# A nanobody interface on ATP synthase subunit delta

The starting design is a 126-residue nanobody (VHH) that the prediction cannot place reliably on its target, ATP synthase subunit delta from Lentisphaera. Structures and outcomes alike are computed here, with nothing measured in a laboratory.

Target sequence: MLTSKAAKRYAKAFFSLAQDKGKLDEVRADFNALAELAAQSEELTTFLSSPLVAQDKRLELLKSLFEGKIGATAMSFVTFLNQKDRTPVLAEVCEYFEVFCNEAANVQLVTITSAQELSETQVKAIEVKLEAKLNKTIKASTELDASLLGGFKIAIGDQVIDHSITAQLNSLKQSIVNA

Starting nanobody: QVQLQESGGGLVQAGGSLRLSCAASGGTSSLRALAWFRQAPGKAREFAAGIRRSDGSTDYEDSVKGRFTISRDNAKNTMYLQMNSLKPEDTAVYYCAASVGVLLGAEYWSGFKTYWGKGTQVTVSS

Modelled complex:
């Protein structure tokens, strides 16, 4: 996708600029908030993508929504995307920015799905074992799926570690998931 | 609680077609990207196809491009995978996945919270 390649390039440039200015954490927080708002509002997403809204009118609304609520650096990035008529990819840019931040911090996000709610101690034990195996900082989120017969599943990127009876023969992955 | 349920798997002859469905329920408003992954016997689970809910943009793994078509119906919270010209190497458990992020590339799915279905078996006989 030509648009997706452009979004990644904008995000990389914004990441580099924010890093050079010592503003990574500030922009990261602002971009996460923008991505979350876009996720919750189909109206905003439709507006950002509409060819019927003039660039200057679109900027007026963006300023009304965000100026004074996000930092000046993040606002300048949004303004730049508007100037280039790239507001349709704003959420993609924000999410690529988060990915680049995680890569720089050596963080791996995982999702743990279990039949019953895991305690904080159980989640931490899984995180510690995964950190040792992957040589990365692990941030886990949890969810329930009562239809699991037993054990749990761990999603890591495009891979899933399945701690079911059929997966028990994967001895290394069993030692990771039995935390 | 987001829950994903696959259906439509089965046994089919090489050259045949199947259509998989994935129904999403429970808190689905946060879901922005949907995908099918597959896991052949003895192999790691691999990305096959993804679609963005908002604009219908798609991404495909090279081995299925041109043969598989992913689509979605946002009103029904359902995703589909039309699989044509099936080959024995397409034999796998196919998993529905949903992400709170909008990025479609397989390498970015670990960067965001992801939900998984239980899988449906597809077997392609020669």
């Amino acid at each position: 996708m030509l648009t997706s390649k452009a979004a990644k390039r904008y995000a990389k440039a914004f990441f580099s600029l924010a890093q050079d200015k010592g503003k990574l954490d500030e922009v990261r927080a602002d971009f996460n908030a923008l991505a979350e708002l876009a996720a919750q509002s189909e109206e905003l997403t439709t507006f950002l993508s509409s060819p019927l809204v003039a660039q200057d009118k679109r900027l007026e609304l963006l300023k009304s929504l965000f100026e004074g609520k996000i930092g000046a650096t993040a606002m300048s990035f949004v303004t730049f995307l508007n100037q280039k008529d790239r507001t349709p990819v704003l959420a993609e840019v924000c999410e690529y920015f988060e990915v680049f931040c995680n890569e720089a911090a050596n963080v791996q996000l995982v999702t743990i799905t279990s039949a019953q709610e895991l305690s904080e101690t159980q989640v931490k034990a899984i995180e510690v074992k995964l950190e040792a195996k992957l040589n990365k900082t692990i941030k886990a989120s949890t969810e329930l799926d009562a239809s699991l017969l037993g054990g749990f599943k761990i999603a890591i990127g495009d891979q899933v570690i399945d701690h079911s009876i059929t997966a028990q023969l994967n001895s290394l992955k069993q030692s990771i998931v039995n935390a | 609680q987001v829950q994903l349920q696959e259906s439509g798997g089965g046994l089919v002859q090489a050259g045949g077609s199947l259509r998989l469905s994935c129904a999403a329920s429970g808190g689905t408003s946060s879901l922005r990207a949907l995908a099918w992954f597959r896991q052949a016997p003895g192999k790691a689970r691999e990305f096959a196809a993804g679609i963005r809910r908002s604009d219908g943009s798609t991404d495909y793994e090279d081995s299925v491009k041109g043969r598989f078509t992913i689509s979605r119906d946002n009103a029904k919270n359902t995703m589909y995978l039309q699989m044509n010209s099936l080959k024995p190497e397409d034999t796998a458990v196919y998993y529905c996945a949903a992400s709170v992020g909008v990025l479609l590339g397989a390498e970015y799915w670990s960067g965001f919270k992801t939900y998984w279905g239980k899988g449906t078996q597809v077997t392609v006989s020669s």

Residues are numbered sequentially along each chain, not by an antibody scheme. All mutations are in the nanobody. Each variant is built on and compared with the reference, the best design up to that point.

## The CDR loops and the target's helices

The first variant combines R32K in CDR1 with V102L in CDR3, where neither original residue has assignable contacts. The modelled interface improves greatly, and this becomes the reference. K32 lies against target A39 and forms a salt bridge with target E95. L102 rests on target A91, E92 and E95, with a backbone hydrogen bond to E95. A positive charge and a larger aliphatic group plausibly suit this acidic, alanine-bearing surface, though their contributions cannot be separated.

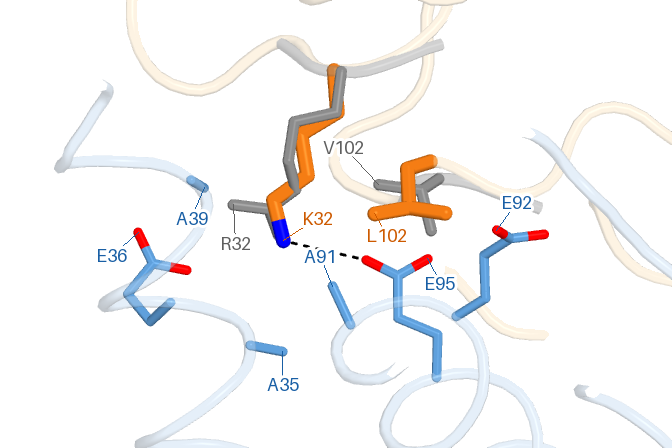
R32K and V102L near target A39, A91, E92 and E95, with old side chains gray, new ones orange and target residues blue. Throughout, dashed lines are the polar contacts of just the one model drawn; the text counts only contacts that most of the models share.

R52K alters a CDR2 arginine that makes a salt bridge with target E92, while V100P replaces a CDR3 valine that grazes target E95. The modelled interface deteriorates sharply, leaving no dependable placement. Lysine keeps the charge but may not reproduce arginine's geometry, and proline may distort the loop.

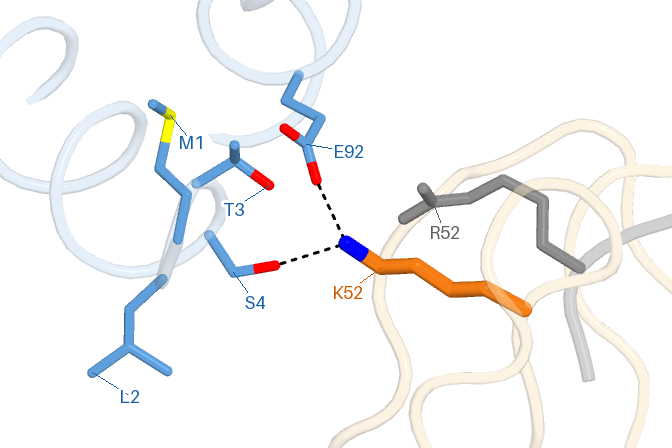
R52K beside target E92 and residues M1 to S4.

Next come L103N and S110I in CDR3. L103 lies along target E92, E95 and Y96 and hydrogen-bonds to E95 through its backbone; S110 only skims target Q108, L109 and G157. A large deterioration follows, and the pose becomes uncertain. Asparagine probably offers too little nonpolar surface, while isoleucine may crowd the serine's site.

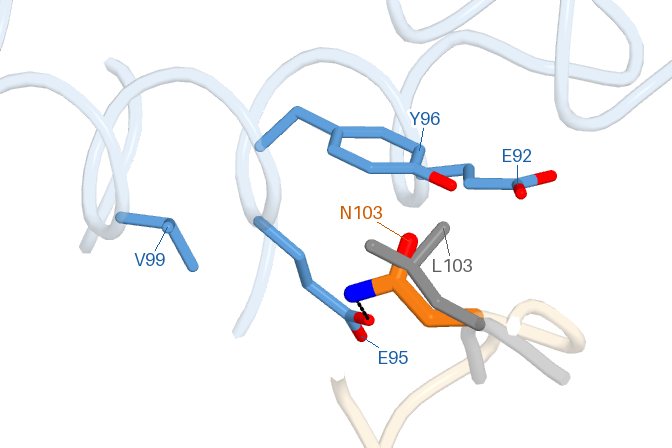
L103N with target E92, E95, Y96 and V99.

R52D is paired with L102F, changing the partner of target E92 and the leucine over target A91, E92 and E95. Here the modelled interface deteriorates severely and has no settled arrangement. Aspartate would face a like charge, and a rigid ring may fit poorly against the helix.

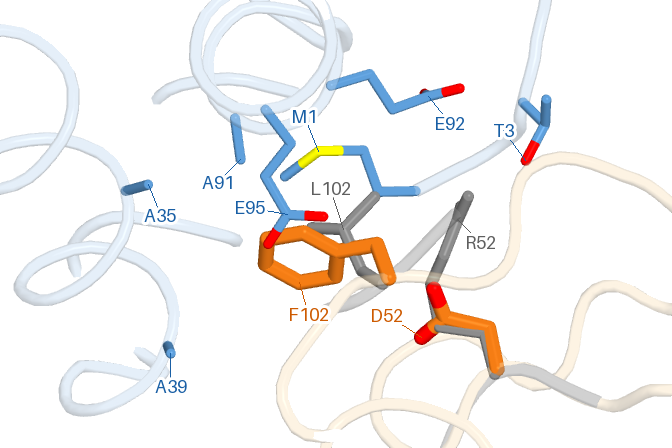
L102F and R52D, overlaid on the earlier pose, near target A91, E92 and E95.

## The helical face and the G157 loop

R52T again replaces the arginine bridging to target E92, now with S110Y at the light contact near target G157. The result is far worse, with no reliable docking. Threonine cannot make the salt bridge, and tyrosine may be too bulky.

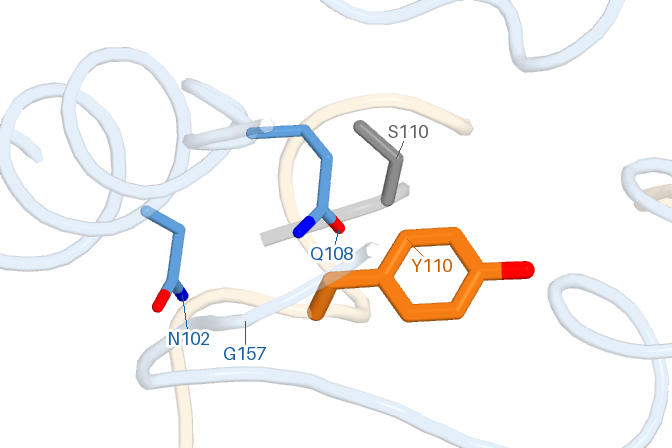
S110Y beside target N102, Q108 and G157.

E107Y and W109H change CDR3 residues that just reach target K8 and G157, respectively. The modelled interface deteriorates markedly, and the nanobody's position is unresolved. Such faint contacts explain little, although losing a negative charge near K8 could contribute.

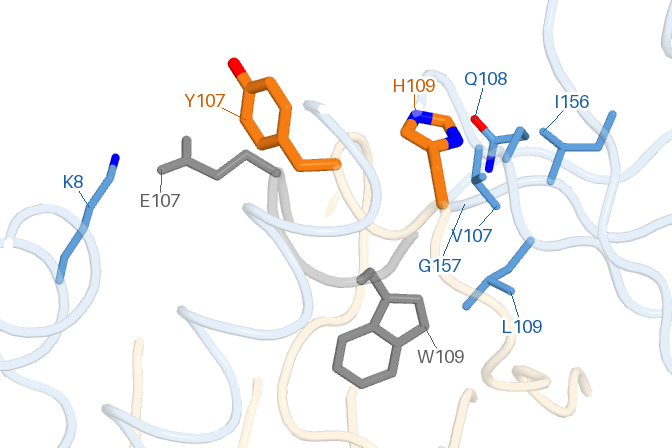
E107Y and W109H, overlaid on the earlier pose, near target K8 and G157.

S30R in CDR1 and G105D in CDR3 alter positions that make no consistent contact with the target. This time the modelled interface improves substantially, and both mutations enter the reference. D105 forms a salt bridge with target K8 and lies against target Y96, to which it also hydrogen-bonds. Nanobody E107 now pairs with K8 too, while nanobody Y108 gives up its hydrogen bond to K8 for one to target E103 and meets target F100. R30 still lacks a regular partner, so D105 is the likelier cause, though it is not isolated.

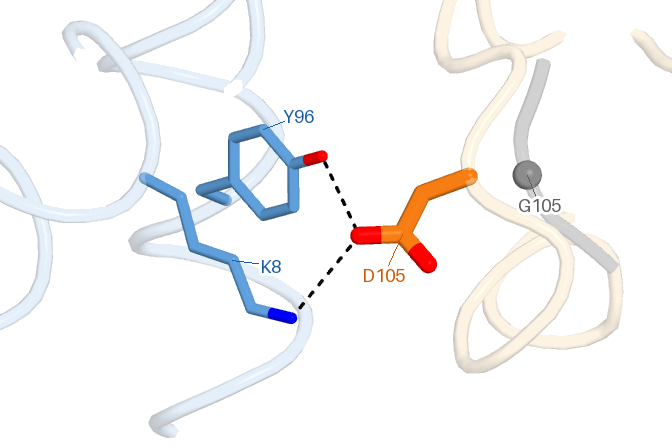
G105D with target K8 and Y96.

R52E reverses the charge facing target E92, and S110T enlarges the serine now resting on target G157. The modelled interface deteriorates heavily and loses its defined pose. Repulsion from E92 is a likely reason. Every replacement tried at 52 or 110 has fared badly, but always alongside another mutation.

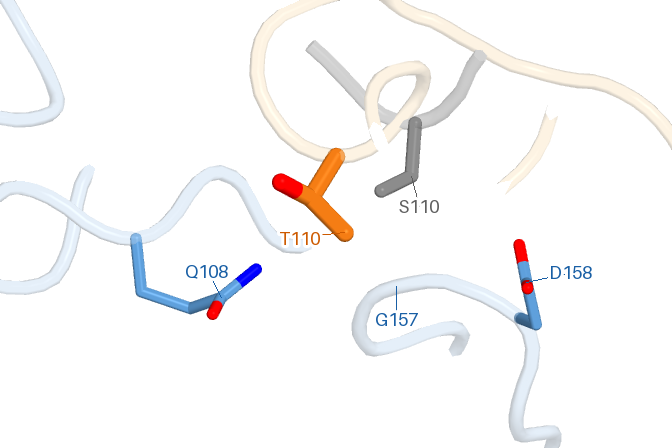
S110T, overlaid on the earlier pose, near target Q108, G157 and D158.

G111F replaces a glycine that brushes target V99 and L109, and F112M replaces a ring lying across target E95, E98 and V99. The deterioration is again large, with no credible placement. There may be no room for a big side chain at 111, and methionine may cover the helix less well than phenylalanine.

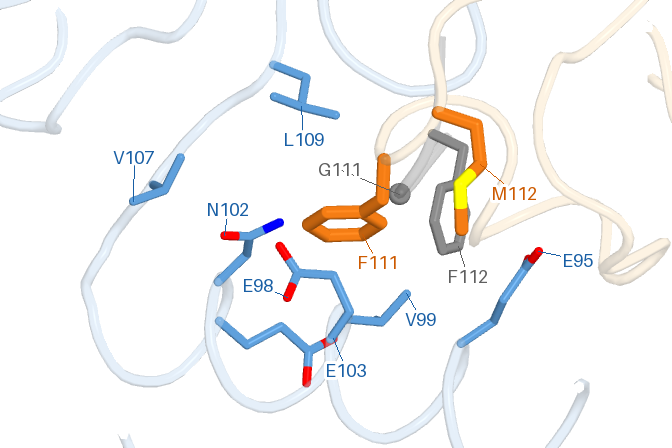
G111F and F112M among target E95, E98, V99 and L109.

## Around target E95, Y96 and E143

G101A adds a methyl group to a glycine that grazes target E95, while L102V restores the starting valine over target A91, E92 and E95. The modelled interface deteriorates considerably. Both positions keep their contacts, and hydrogen bonds appear from nanobody L103, Y108 and S110 to target E95, K8 and Q108, respectively. However, the nanobody's K32 and D105 lose their salt bridges, and D105 no longer rests on target Y96. These distant changes suggest a shift of the loop.

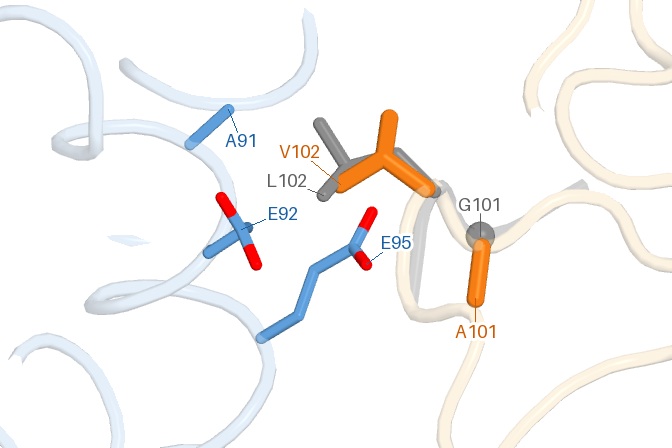
L102V and G101A beside target A91, E92 and E95.

K32Y and K113T replace lysines that form salt bridges with target E95 and, on a strand, target E143. The modelled interface deteriorates steeply, and the pose is no longer trustworthy. Losing both charge pairs together is a plausible cause.

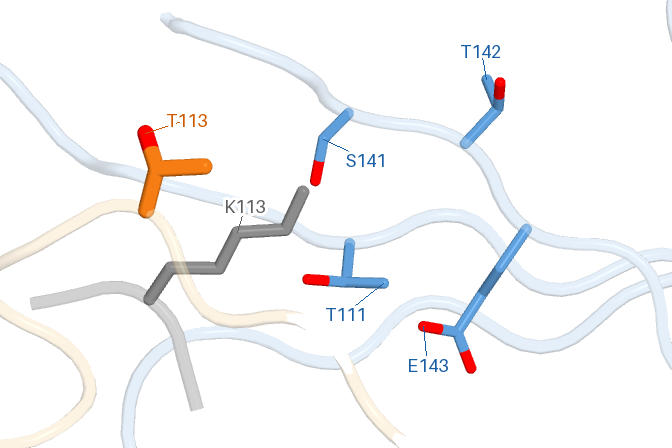
K113T near target T111, S141, T142 and E143.

D105G removes the aspartate engaging target K8 and Y96. It comes with Y108L, at a tyrosine that touches target K8, Y96, V99 and F100 and hydrogen-bonds to target E103. The outcome is a major deterioration. Neither new residue stays in contact with the target. Nanobody S110 yields its place on target G157 to nanobody W109, and nanobody F112 leaves target V99, suggesting that the loop has lost an anchor.

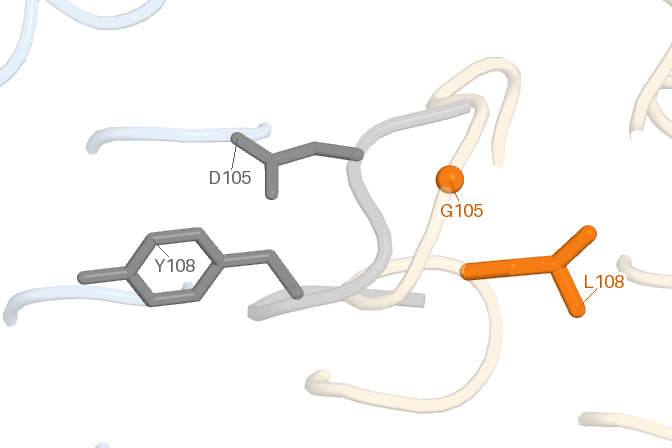
Y108L and D105G, with the old binder overlaid on the new pose and no target residue near enough to draw.

L102R changes the leucine over target A91, E92 and E95, and W109F changes a tryptophan with no persistent target contact. The modelled interface improves, plainly though less than in the earlier gains, giving a new reference. R102 keeps the leucine's contacts and adds a salt bridge with E95, which nanobody K32 relinquishes. F109 remains without a partner. Arginine's flexible stem and charged tip probably suit this acidic patch, although W109F may also contribute.

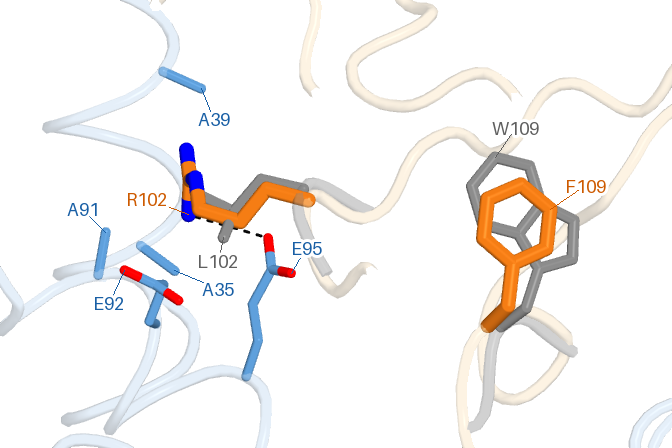
L102R and W109F, shown with target A35, A39, A91, E92 and E95.

L103V shortens the leucine spanning target E92, E95, Y96 and V99, while G111L enlarges the glycine near target V99 and L109. The modelled interface deteriorates strongly, with no convincing pose. Valine may lack the reach, and leucine at 111 may be crowded, as proposed for phenylalanine.

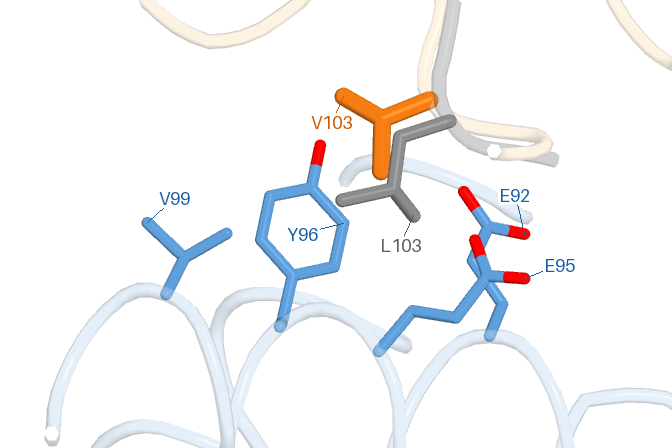
L103V with target E92, E95, Y96 and V99.

Y108K replaces the tyrosine stretching from target K8 to E103, and K113H replaces the lysine paired with target E143. Once more the modelled interface deteriorates by a wide margin, and placement is uncertain. Lysine at 108 lacks the ring and could repel K8, while a mostly neutral histidine would pair poorly with E143.

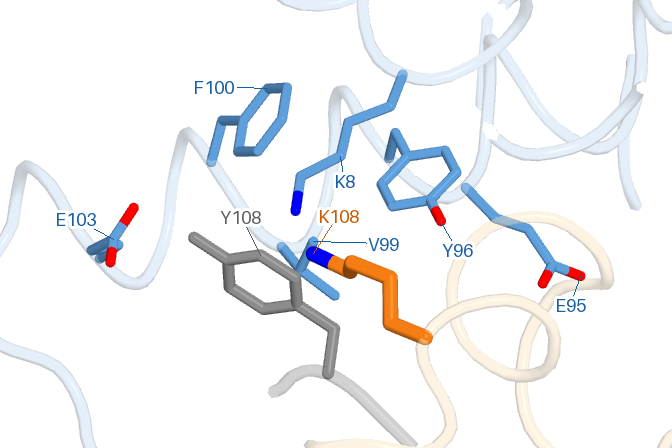
Y108K, overlaid on the earlier pose, near target K8, Y96, V99, F100 and E103.

## The whole interface

The best design overall carries S30R, R32K, V102R, G105D and W109F. Its predicted interface is confident and far better than that of the start.

Final nanobody: QVQLQESGGGLVQAGGSLRLSCAASGGTSRLKALAWFRQAPGKAREFAAGIRRSDGSTDYEDSVKGRFTISRDNAKNTMYLQMNSLKPEDTAVYYCAASVGRLLDAEYFSGFKTYWGKGTQVTVSS

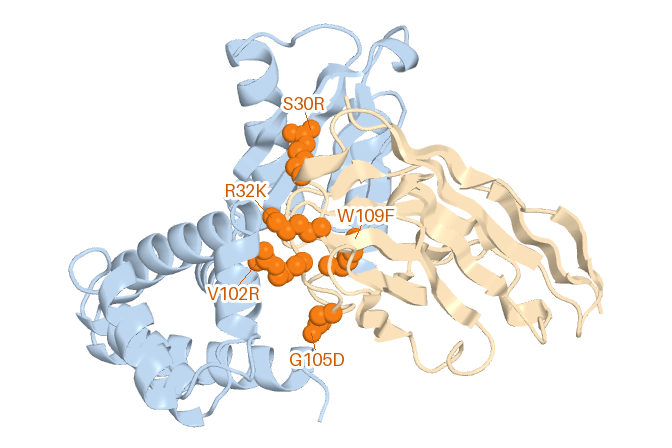
The final complex, with the target pale blue, the nanobody pale orange and side chains that differ from the start as orange spheres.

The predictions favor charge matching around a nonpolar centre, although paired mutations leave individual roles inferred. Nanobody R52 and R102 meet target E92 and E95, and nanobody K113 and, in the final model, R30 meet target E143. Target K8 takes acidic partners, nanobody D105 and E107, even though the latter sits near the like charge of target E103.

Between these charges, the helix bearing target Y96, V99 and F100 is best covered by leucine at nanobody position 103, tyrosine at 108 and phenylalanine at 112. At the edges, nanobody Y115 hydrogen-bonds to target E143, and framework residues F37, R45 and W116 lie against target D158 to V160.

The predictions argue against replacing nanobody R52, especially with an acid, against removing the charge at 105 or 113, and against trading away L103 or the aromatic rings at 108 and 112. They also favor keeping nanobody G101, S110 and G111 small.